# A nanobody against a bacterial FAD-binding FR-type domain-containing protein

The binder covers a patch of strands and adjoining loops on its target, a bacterial FAD-binding FR-type domain-containing protein. Leucines, a methionine and a tyrosine share this surface with charged lysines, arginines and glutamates.

Target sequence: MSPKKLIGKVIFKENLVGKNYLVRISFDETLDFLPGQYTSLKVSEEGMRRSYSVASLPGEKSIDLLVDVTPMGVGSKYILGLKVGDMVEVLGFLGKFTIDPSLQYEAKHILFLATGTGIAPFKPMIEDLLYRKHYPEEVRLIWGMRHEEELYWLKEMDNINRDFDNFKFETVISKPSDDWPGFRGHVGDVVDDLRQDWSTTLVYLCGAPEMITEMELKLREKGVPEAHVFYEKYY

Starting nanobody: QLQLVESGGGLVQAGGSMRLSCAASGSIADYITGWHRQAPGKQRELVAAIFAEDTVYDDSVKGRFTISRDNTKNTVYLQMNSLKVEDTAVYYCARMLDLFSFEPNYWGQGTQVTVSS

Co-folded model of the target and the binder:
């Protein structure tokens, strides 16, 4: 549908870890979107735009945006300057990185592969699948990061894992400390350990372009149909 | 000051095709950019816009027109197929603050498209 101009108020801003910020924006209306969609935030008076995936469920009067300010560009500086009470303008909701219900019903496995802030669209996608749609087959999230101290939302993912026997959550760290007890390496290394029928697996990829490129080749080699692989690159 | 220069307009028979180009003197990649048109005696209205990885089209042109952008050349294109007499208008390129207001935008000078029956 055509995007809608929305004026919202910042009601929460928190540094989660390192350069990663969570910003909650409230509106005067209940927000209708599909998990996986994004907003186009106006980040300058001249009308510059930056896109951020919605990191929260639809049907609420607020949205969460997860922002990595490491680049310190116009968007990063805009987010860093925001204060609680500030008014912001977004165009929403946009994008087609969403789960097709017809493919969902046929799938025996839904696999989410994220690096860094690529977890942002997957959080509401997984919550929608499990808490709202009661998807009965396997849902798995594999989240890659350089260092274990950069991880966040671990309690949130643990709660979902505790609530649903069909949800699996793995983290993989490429530069871990010596005492890291979990997976070492990259997302693809964890995928290599999986034993499943790849012909009935849907795969969603979000994060660094190099992860997406590597995984497209690996999934093809495993026999995942190209029509079952979806991705969104974060630059 | 940003300048926008349209080209590619002219006379075409109904059912024909035409491609408009808009060259910008500065970067357009991080902005909403697009095309408006103004038919005789009518208000200027949005035809198509492009931003981020998304496009928006007026319902009257959806499926017939395609907007695209080459950020390395700072150029926006409008490919117009299956043209109708109703598509006759002056077409303006714009770098836009939003999709919903005419002010204050950077506008080109416009290029006439005339579709003959």
């Amino acid at each position: 549908m055509s995007p809608k101009k929305l004026i919202g108020k910042v009601i929460f801003k928190e540094n989660l870890v390192g350069k990663n910020y969570l910003v909650r924006i409230s509106f005067d209306e209940t927000l209708d979107f599909l998990p996986g969609q994004y907003t186009s935030l106006k980040v300058s008076e001249e009308g510059m735009r930056r896109s951020y995936s919605v990191a929260s469920l639809p049907g609420e009067k607020s949205i969460d945006l997860l922002v990595d300010v490491t680049p310190m560009g116009v968007g990063s500086k805009y987010i860093l300057g925001l204060k609680v009470g500030d008014m912001v303008e977004v165009l929403g909701f946009l994008g087609k990185f969403t789960i097709d219900p017809s493919l969902q019903y046929e799938a025996k496995h839904i696999l989410f592969l994220a690096t860094g802030t690529g977890i942002a669209p997957f959080k509401p996608m997984i919550e929608d699948l499990l808490y709202r749609k009661h998807y009965p087959e396997e849902v798995r999230l594999i989240w890659g990061m350089r260092h274990e101290e950069e991880l966040y939302w671990l309690k949130e993912m643990d709660n979902i894992n505790r609530d649903f026997d069909n949800f699996k959550f793995e983290t993989v760290i490429s530069k871990p400390s010596d005492d890291w007890p979990g997976f070492r390496g990259h997302v693809g290394d964890v995928v290599d350990d999986l034993r499943q029928d790849w012909s009935t697996t849907l795969v969603y990829l979000c994060g660094a372009p190099e992860m997406i490129t590597e995984m497209e080749l690996k999934l093809r080699e495993k026999g995942v149909p190209e029509a079952h692989v979806f991705y969104e690159k974060y630059y | 000051q940003l300048q926008l220069v349209e080209s590619g307009g002219g006379l075409v028979q109904a059912g024909g095709s035409m491609r408009l180009s808009c060259a910008a003197s500065g970067s357009i990649a991080d902005y909403i950019t697009g095309w408006h048109r103004q038919a005789p005696g009518k208000q200027r209205e949005l035809v198509a816009a492009i931003f981020a990885e998304d496009t928006v089209y007026d319902d009257s042109v959806k499926g017939r027109f395609t907007i695209s952008r080459d950020n390395t050349k700072n150029t926006v294109y409008l490919q117009m197929n299956s043209l109708k007499v109703e598509d006759t208008a002056v077409y303006y390129c714009a770098r836009m603050l939003d999709l919903f207001s005419f002010e204050p935008n950077y506008w080109g000078q416009g290029t006439q498209v005339t579709v003959s029956s």

Numbering is sequential along each chain and follows no antibody scheme. All structures and outcomes here are computed predictions, plausible but untested by experiment. Each mutant is made from, and compared with, the incumbent, the best design so far.

## The base of CDR3 and the target leucines

The first mutation is M to I at position 96, in CDR3, where the methionine has no lasting contact with the target. After this mutation, predicted affinity is lower. The mutant cannot be placed reliably on the target, and the contacts do not explain why.

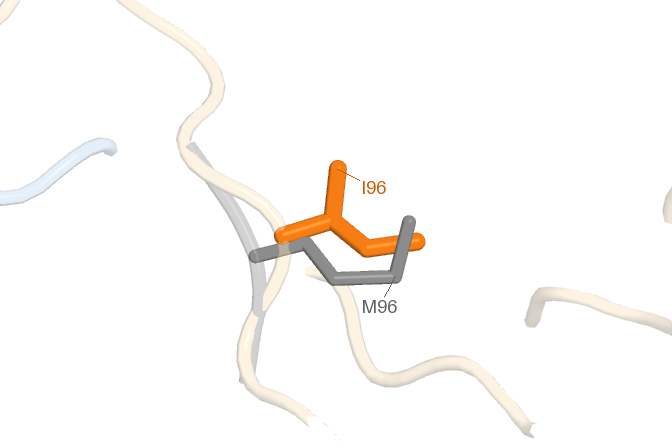
M to I at position 96 on the incumbent's pose, with the old side chain gray and the new orange; target residues, blue in close-ups, are too distant to appear. These views use one predicted model apiece and draw its polar contacts as dashes; the text goes by what most predictions agree on, which may be fewer bonds.

In CDR2, F to V at position 51 replaces a ring that rests against target L94. The mutant's predicted affinity is far higher than the incumbent's, and V51 is carried forward. Valine touches both L91 and L94 of the target, while binder I32, D54 and L97 gain packing against target L91, Y38 and K42, respectively. A smaller hydrophobic group probably lets the surrounding loops settle closer.

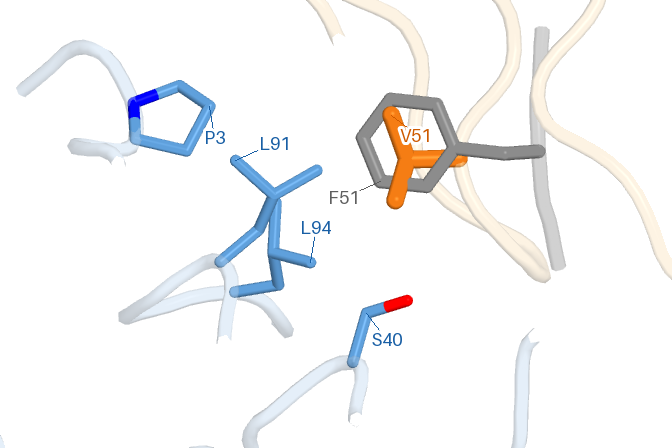
F to V at position 51, with target P3, S40, L91 and L94.

In CDR3, L to Y at position 99 alters a residue lying against target P3 and L91. With tyrosine in place, the binder is expected to bind far more loosely. No dependable pose emerges, perhaps because a long ring with a polar tip fits poorly against these nonpolar neighbours.

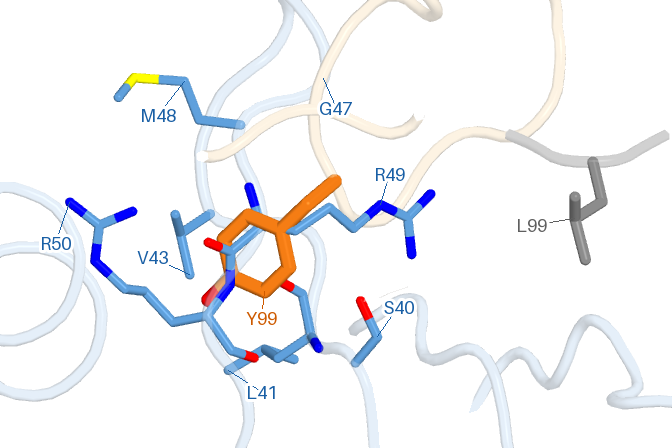
L to Y at position 99 on the incumbent's pose, with target residues including S40, M48 and R49.

## Around the target's tyrosine and charged side chains

D to E at position 54 lengthens a CDR2 residue that nestles against target Y38 and L94 and hydrogen-bonds to Y38 and the G95 backbone. After this mutation, computed affinity is much lower, and the binding geometry is uncertain. The charge is unchanged, so the extra methylene probably carries the carboxylate past its partners.

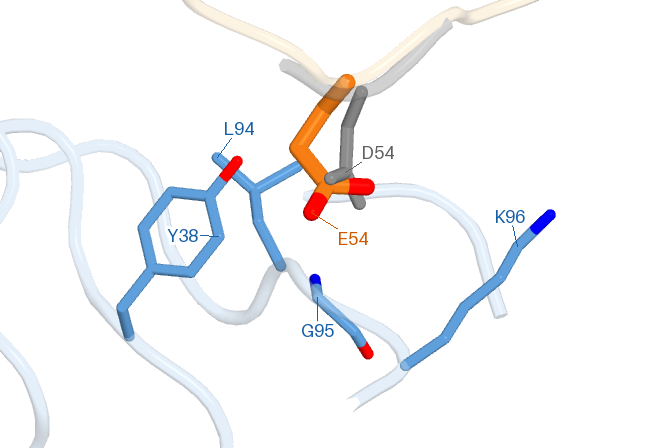
D to E at position 54 on the incumbent's pose, with target Y38, L94, G95 and K96.

In CDR1, I to E at position 32 puts an acid where isoleucine touches target R49 and L91. The mutant's predicted affinity falls far below the incumbent's, with no trustworthy pose. An acid beside arginine may look attractive, but this spot seems to need nonpolar packing, which arginine's long stem can also supply.

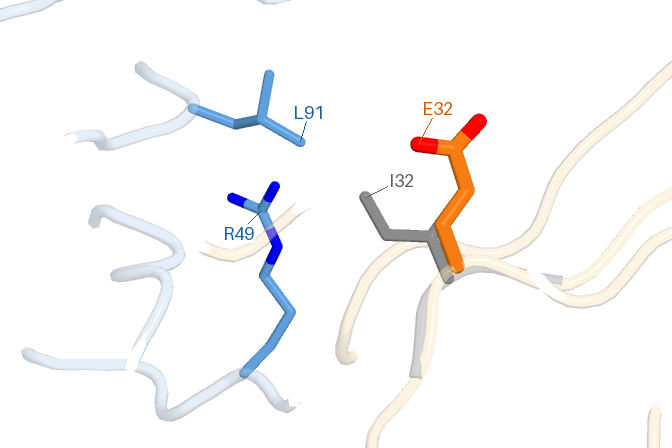
I to E at position 32 on the incumbent's pose, with target R49 and L91.

D to H at position 98 replaces a CDR3 aspartate that forms a salt bridge with target K5 but lies near the like-charged target E89. With histidine, modelled binding is far looser and the binder's placement is unresolved. Losing the salt bridge, or accommodating a ring, likely outweighs any relief from repulsion.

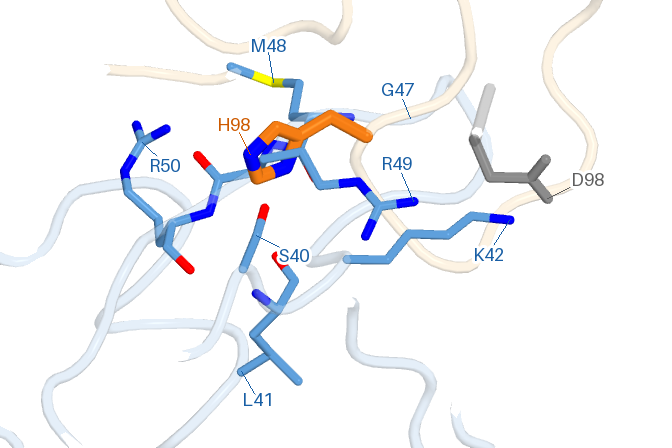
D to H at position 98 on the incumbent's pose, with target residues including K42, M48 and R49.

## CDR1 and the flanks of CDR3

R to Y at position 95 changes a residue at the start of CDR3 that only grazes target E46. After this mutation, predicted affinity is much lower. The binder adopts a different pose, in which the tyrosine makes no persistent target contact. Arginine may support the loop's shape or offer a favorable charge near the target glutamate.

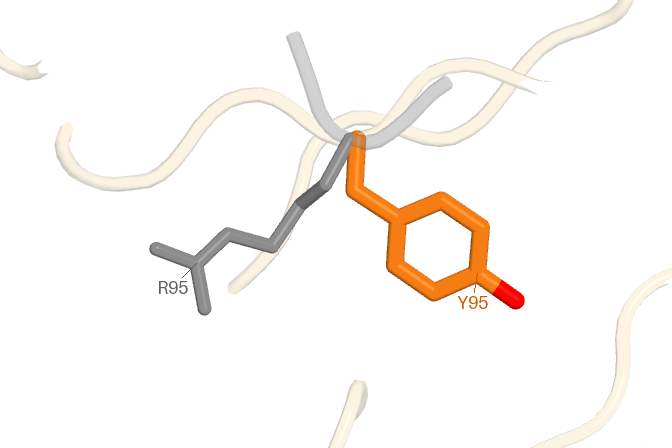
R to Y at position 95, with the incumbent laid onto the new pose and no target residue near enough to draw.

I to Q at position 32 sets a neutral amide where isoleucine meets target R49 and L91. Compared with the incumbent's, the computed affinity is far lower, and no reliable pose appears. Since glutamine and glutamate both fare badly, lost hydrophobic packing is a likelier cause than charge alone.

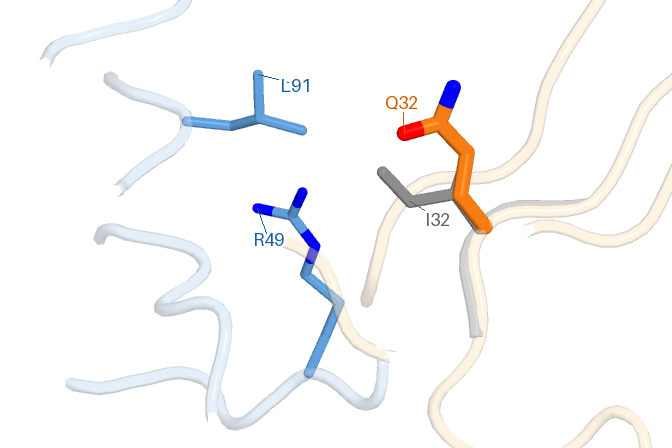
I to Q at position 32 on the incumbent's pose, with target R49 and L91.

S to W at position 101 enlarges a CDR3 residue that has no regular target partner. With tryptophan, the binder is predicted to hold far more loosely, and its position is unclear. No lost serine contact explains this, though the indole might crowd the loop or the interface.

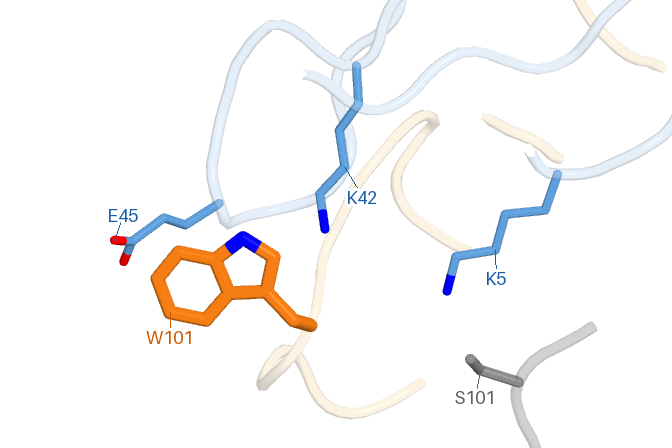
S to W at position 101 on the incumbent's pose, with target K5, K42 and E45.

Y to S at position 31 removes a CDR1 ring lying over target G47 and M48. After this mutation, expected affinity drops sharply, and no convincing pose remains. Glycine leaves its backbone open to a flat ring, and serine is probably too small to cover that surface.

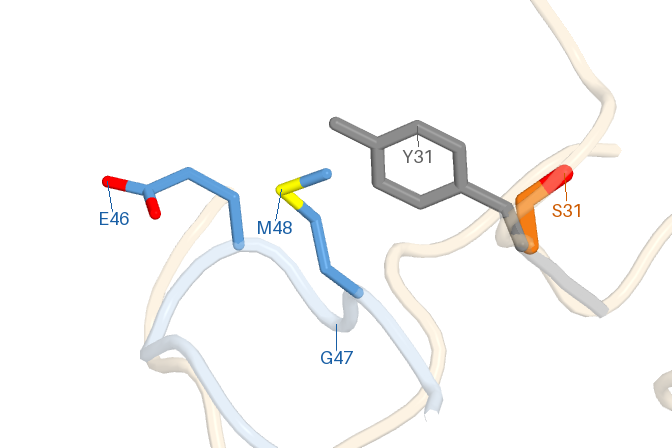
Y to S at position 31 on the incumbent's pose, with target E46, G47 and M48.

Late in CDR3, P to G at position 104 replaces a proline with no sustained target contact. The mutant's predicted affinity is higher than the incumbent's, so G104 joins V51. Glycine does not engage the target either, and binder L97 loses its packing against target K42. The contacts do not explain the gain, although a freer backbone may relax the loop.

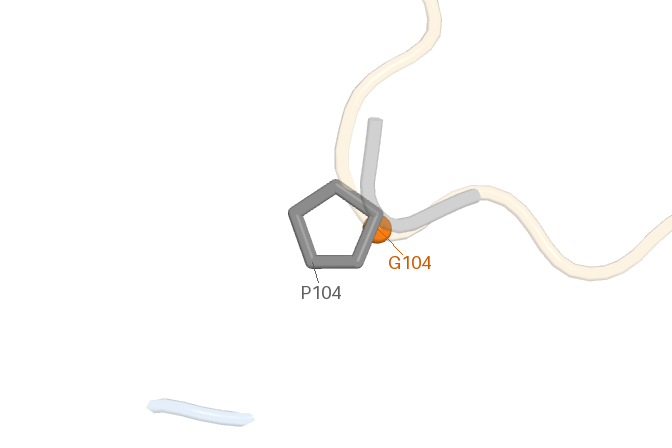
P to G at position 104, with no target residue near enough to draw.

## Across the CDR2 and CDR3 surfaces

V to L at position 51 adds a carbon to the side chain touching target L91 and L94. With leucine, modelled binding is looser. It retains only L94, and binder A52 loses contact with target Y38. Taken with phenylalanine, this suggests that larger side chains here hold CDR2 away from the surface.

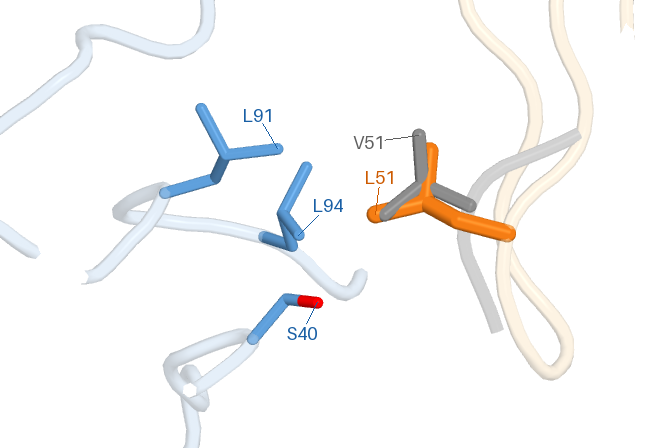
V to L at position 51, with target S40, L91 and L94.

L to W at position 97 changes a CDR3 residue that leans on target E46 and hydrogen-bonds through its backbone to target R49. After this mutation, predicted affinity is far lower. Tryptophan keeps that bond and adds one to the E46 backbone, but binder D54 loses its packing against target L94. The bulky ring may shift the binder, costing more than the new bond returns.

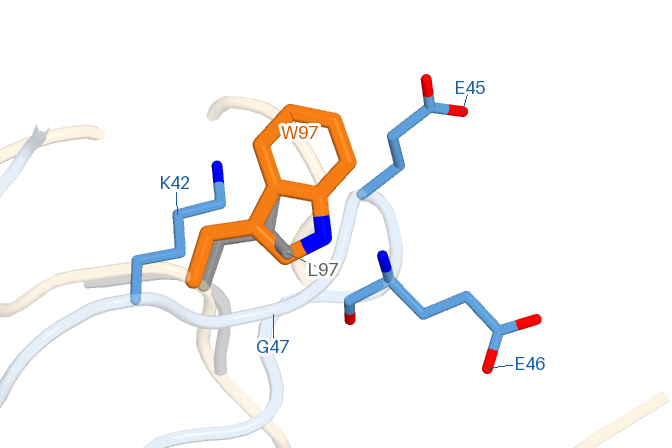
L to W at position 97, with target K42, E45, E46 and G47.

In CDR2, A to V at position 52 enlarges a residue that sits against target Y38. The mutant's computed affinity is lower than the incumbent's. Valine gives up that contact and merely brushes target R49, suggesting that a methyl group better fits the space beside the ring.

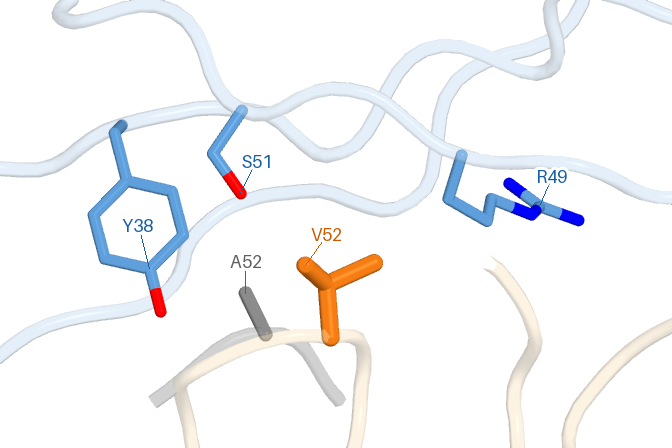
A to V at position 52, with target Y38, R49 and S51.

D to G at position 54 removes the side chain that engages target Y38, L94 and G95. With glycine, the binder is expected to bind more loosely. Only a hydrogen bond from its backbone to target Y38 is seen. Since glutamate also loses, aspartate seems to provide both suitable chemistry and suitable reach.

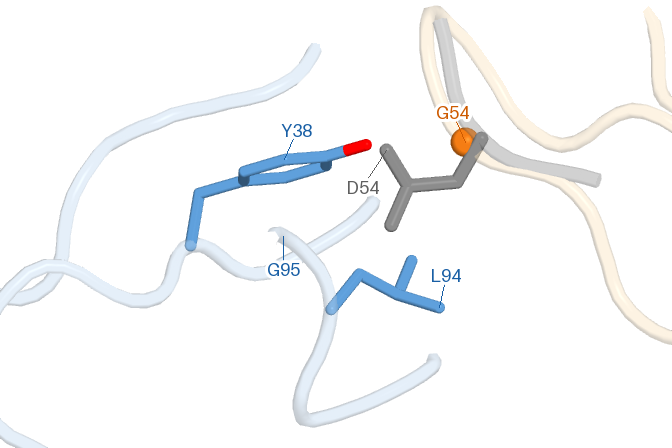
D to G at position 54, with target Y38, L94 and G95.

M to I at position 96 now comes in a binder carrying V51 and G104, where the methionine still lacks a stable target contact. After this mutation, predicted affinity is higher, and I96 is kept. Isoleucine has no steady partner either, so direct contacts do not explain the gain, though binder D98 no longer lies close to the like-charged target E89. The reversal from the first mutant suggests that the effect depends on V51, G104 or both.

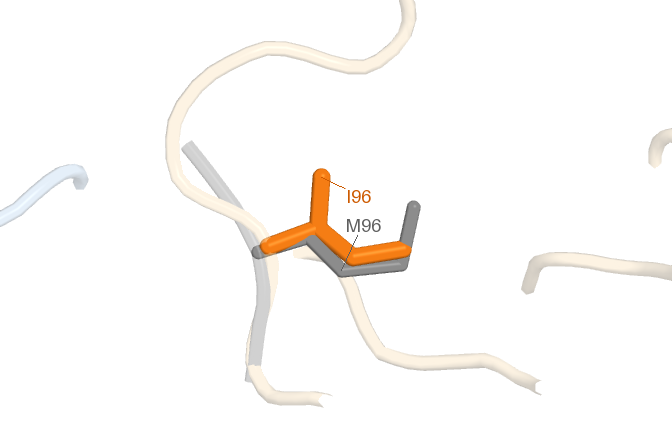
M to I at position 96, with no target residue near enough to draw.

E to D at position 53 shortens a CDR2 acid that only skims target Y38. The mutant's predicted affinity is about the same, and the incumbent stays. Aspartate touches that tyrosine just as lightly, so length probably matters little here.

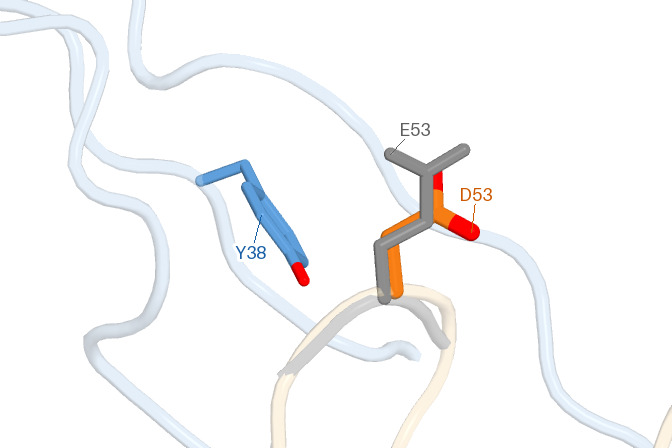
E to D at position 53, with target Y38.

## The whole interface

The best design combines F to V at position 51, M to I at position 96 and P to G at position 104. Its interface is confidently modelled, and its predicted affinity is far above the starting nanobody's.

Final sequence: QLQLVESGGGLVQAGGSMRLSCAASGSIADYITGWHRQAPGKQRELVAAIVAEDTVYDDSVKGRFTISRDNTKNTVYLQMNSLKVEDTAVYYCARILDLFSFEGNYWGQGTQVTVSS

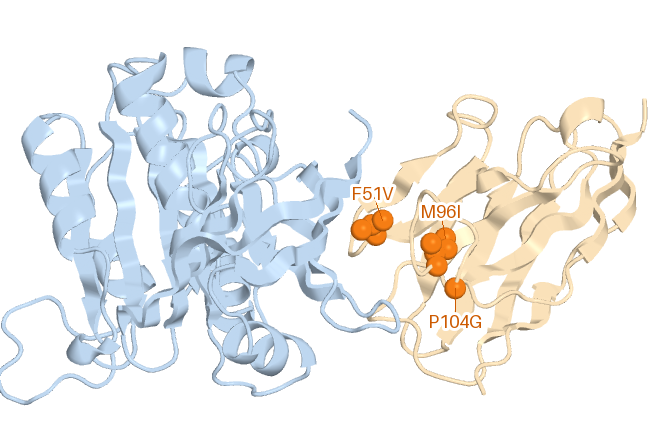
The final complex, with the target pale blue, the binder pale orange and side chains that differ from the start as orange spheres.

In binder CDR1, the predictions favor a ring at 31 over target G47 and M48, and a hydrophobic residue at 32 against target R49. In CDR2, they favor compact V51 on target L91 and L94, small A52 beside target Y38, and D54 hydrogen-bonded to target Y38 and G95, while position 53 accepts either acid. In CDR3, they favor L97 with its backbone bond to target R49, D98 paired with target K5, and L99 on target L91. Binder R95, G104 and, in this background, I96 are preferred despite little direct contact.

Other contacts go untested by mutation: binder D30 with target M48, R49 and R50, binder V56 with target P3, and binder F100 with target K4, K5 and L91.

The predictions argue against extra bulk at binder positions 51 and 52, large aromatics at 95, 97, 99 and 101, polar side chains at 32, and giving up the ring at 31 or the aspartates at 54 and 98.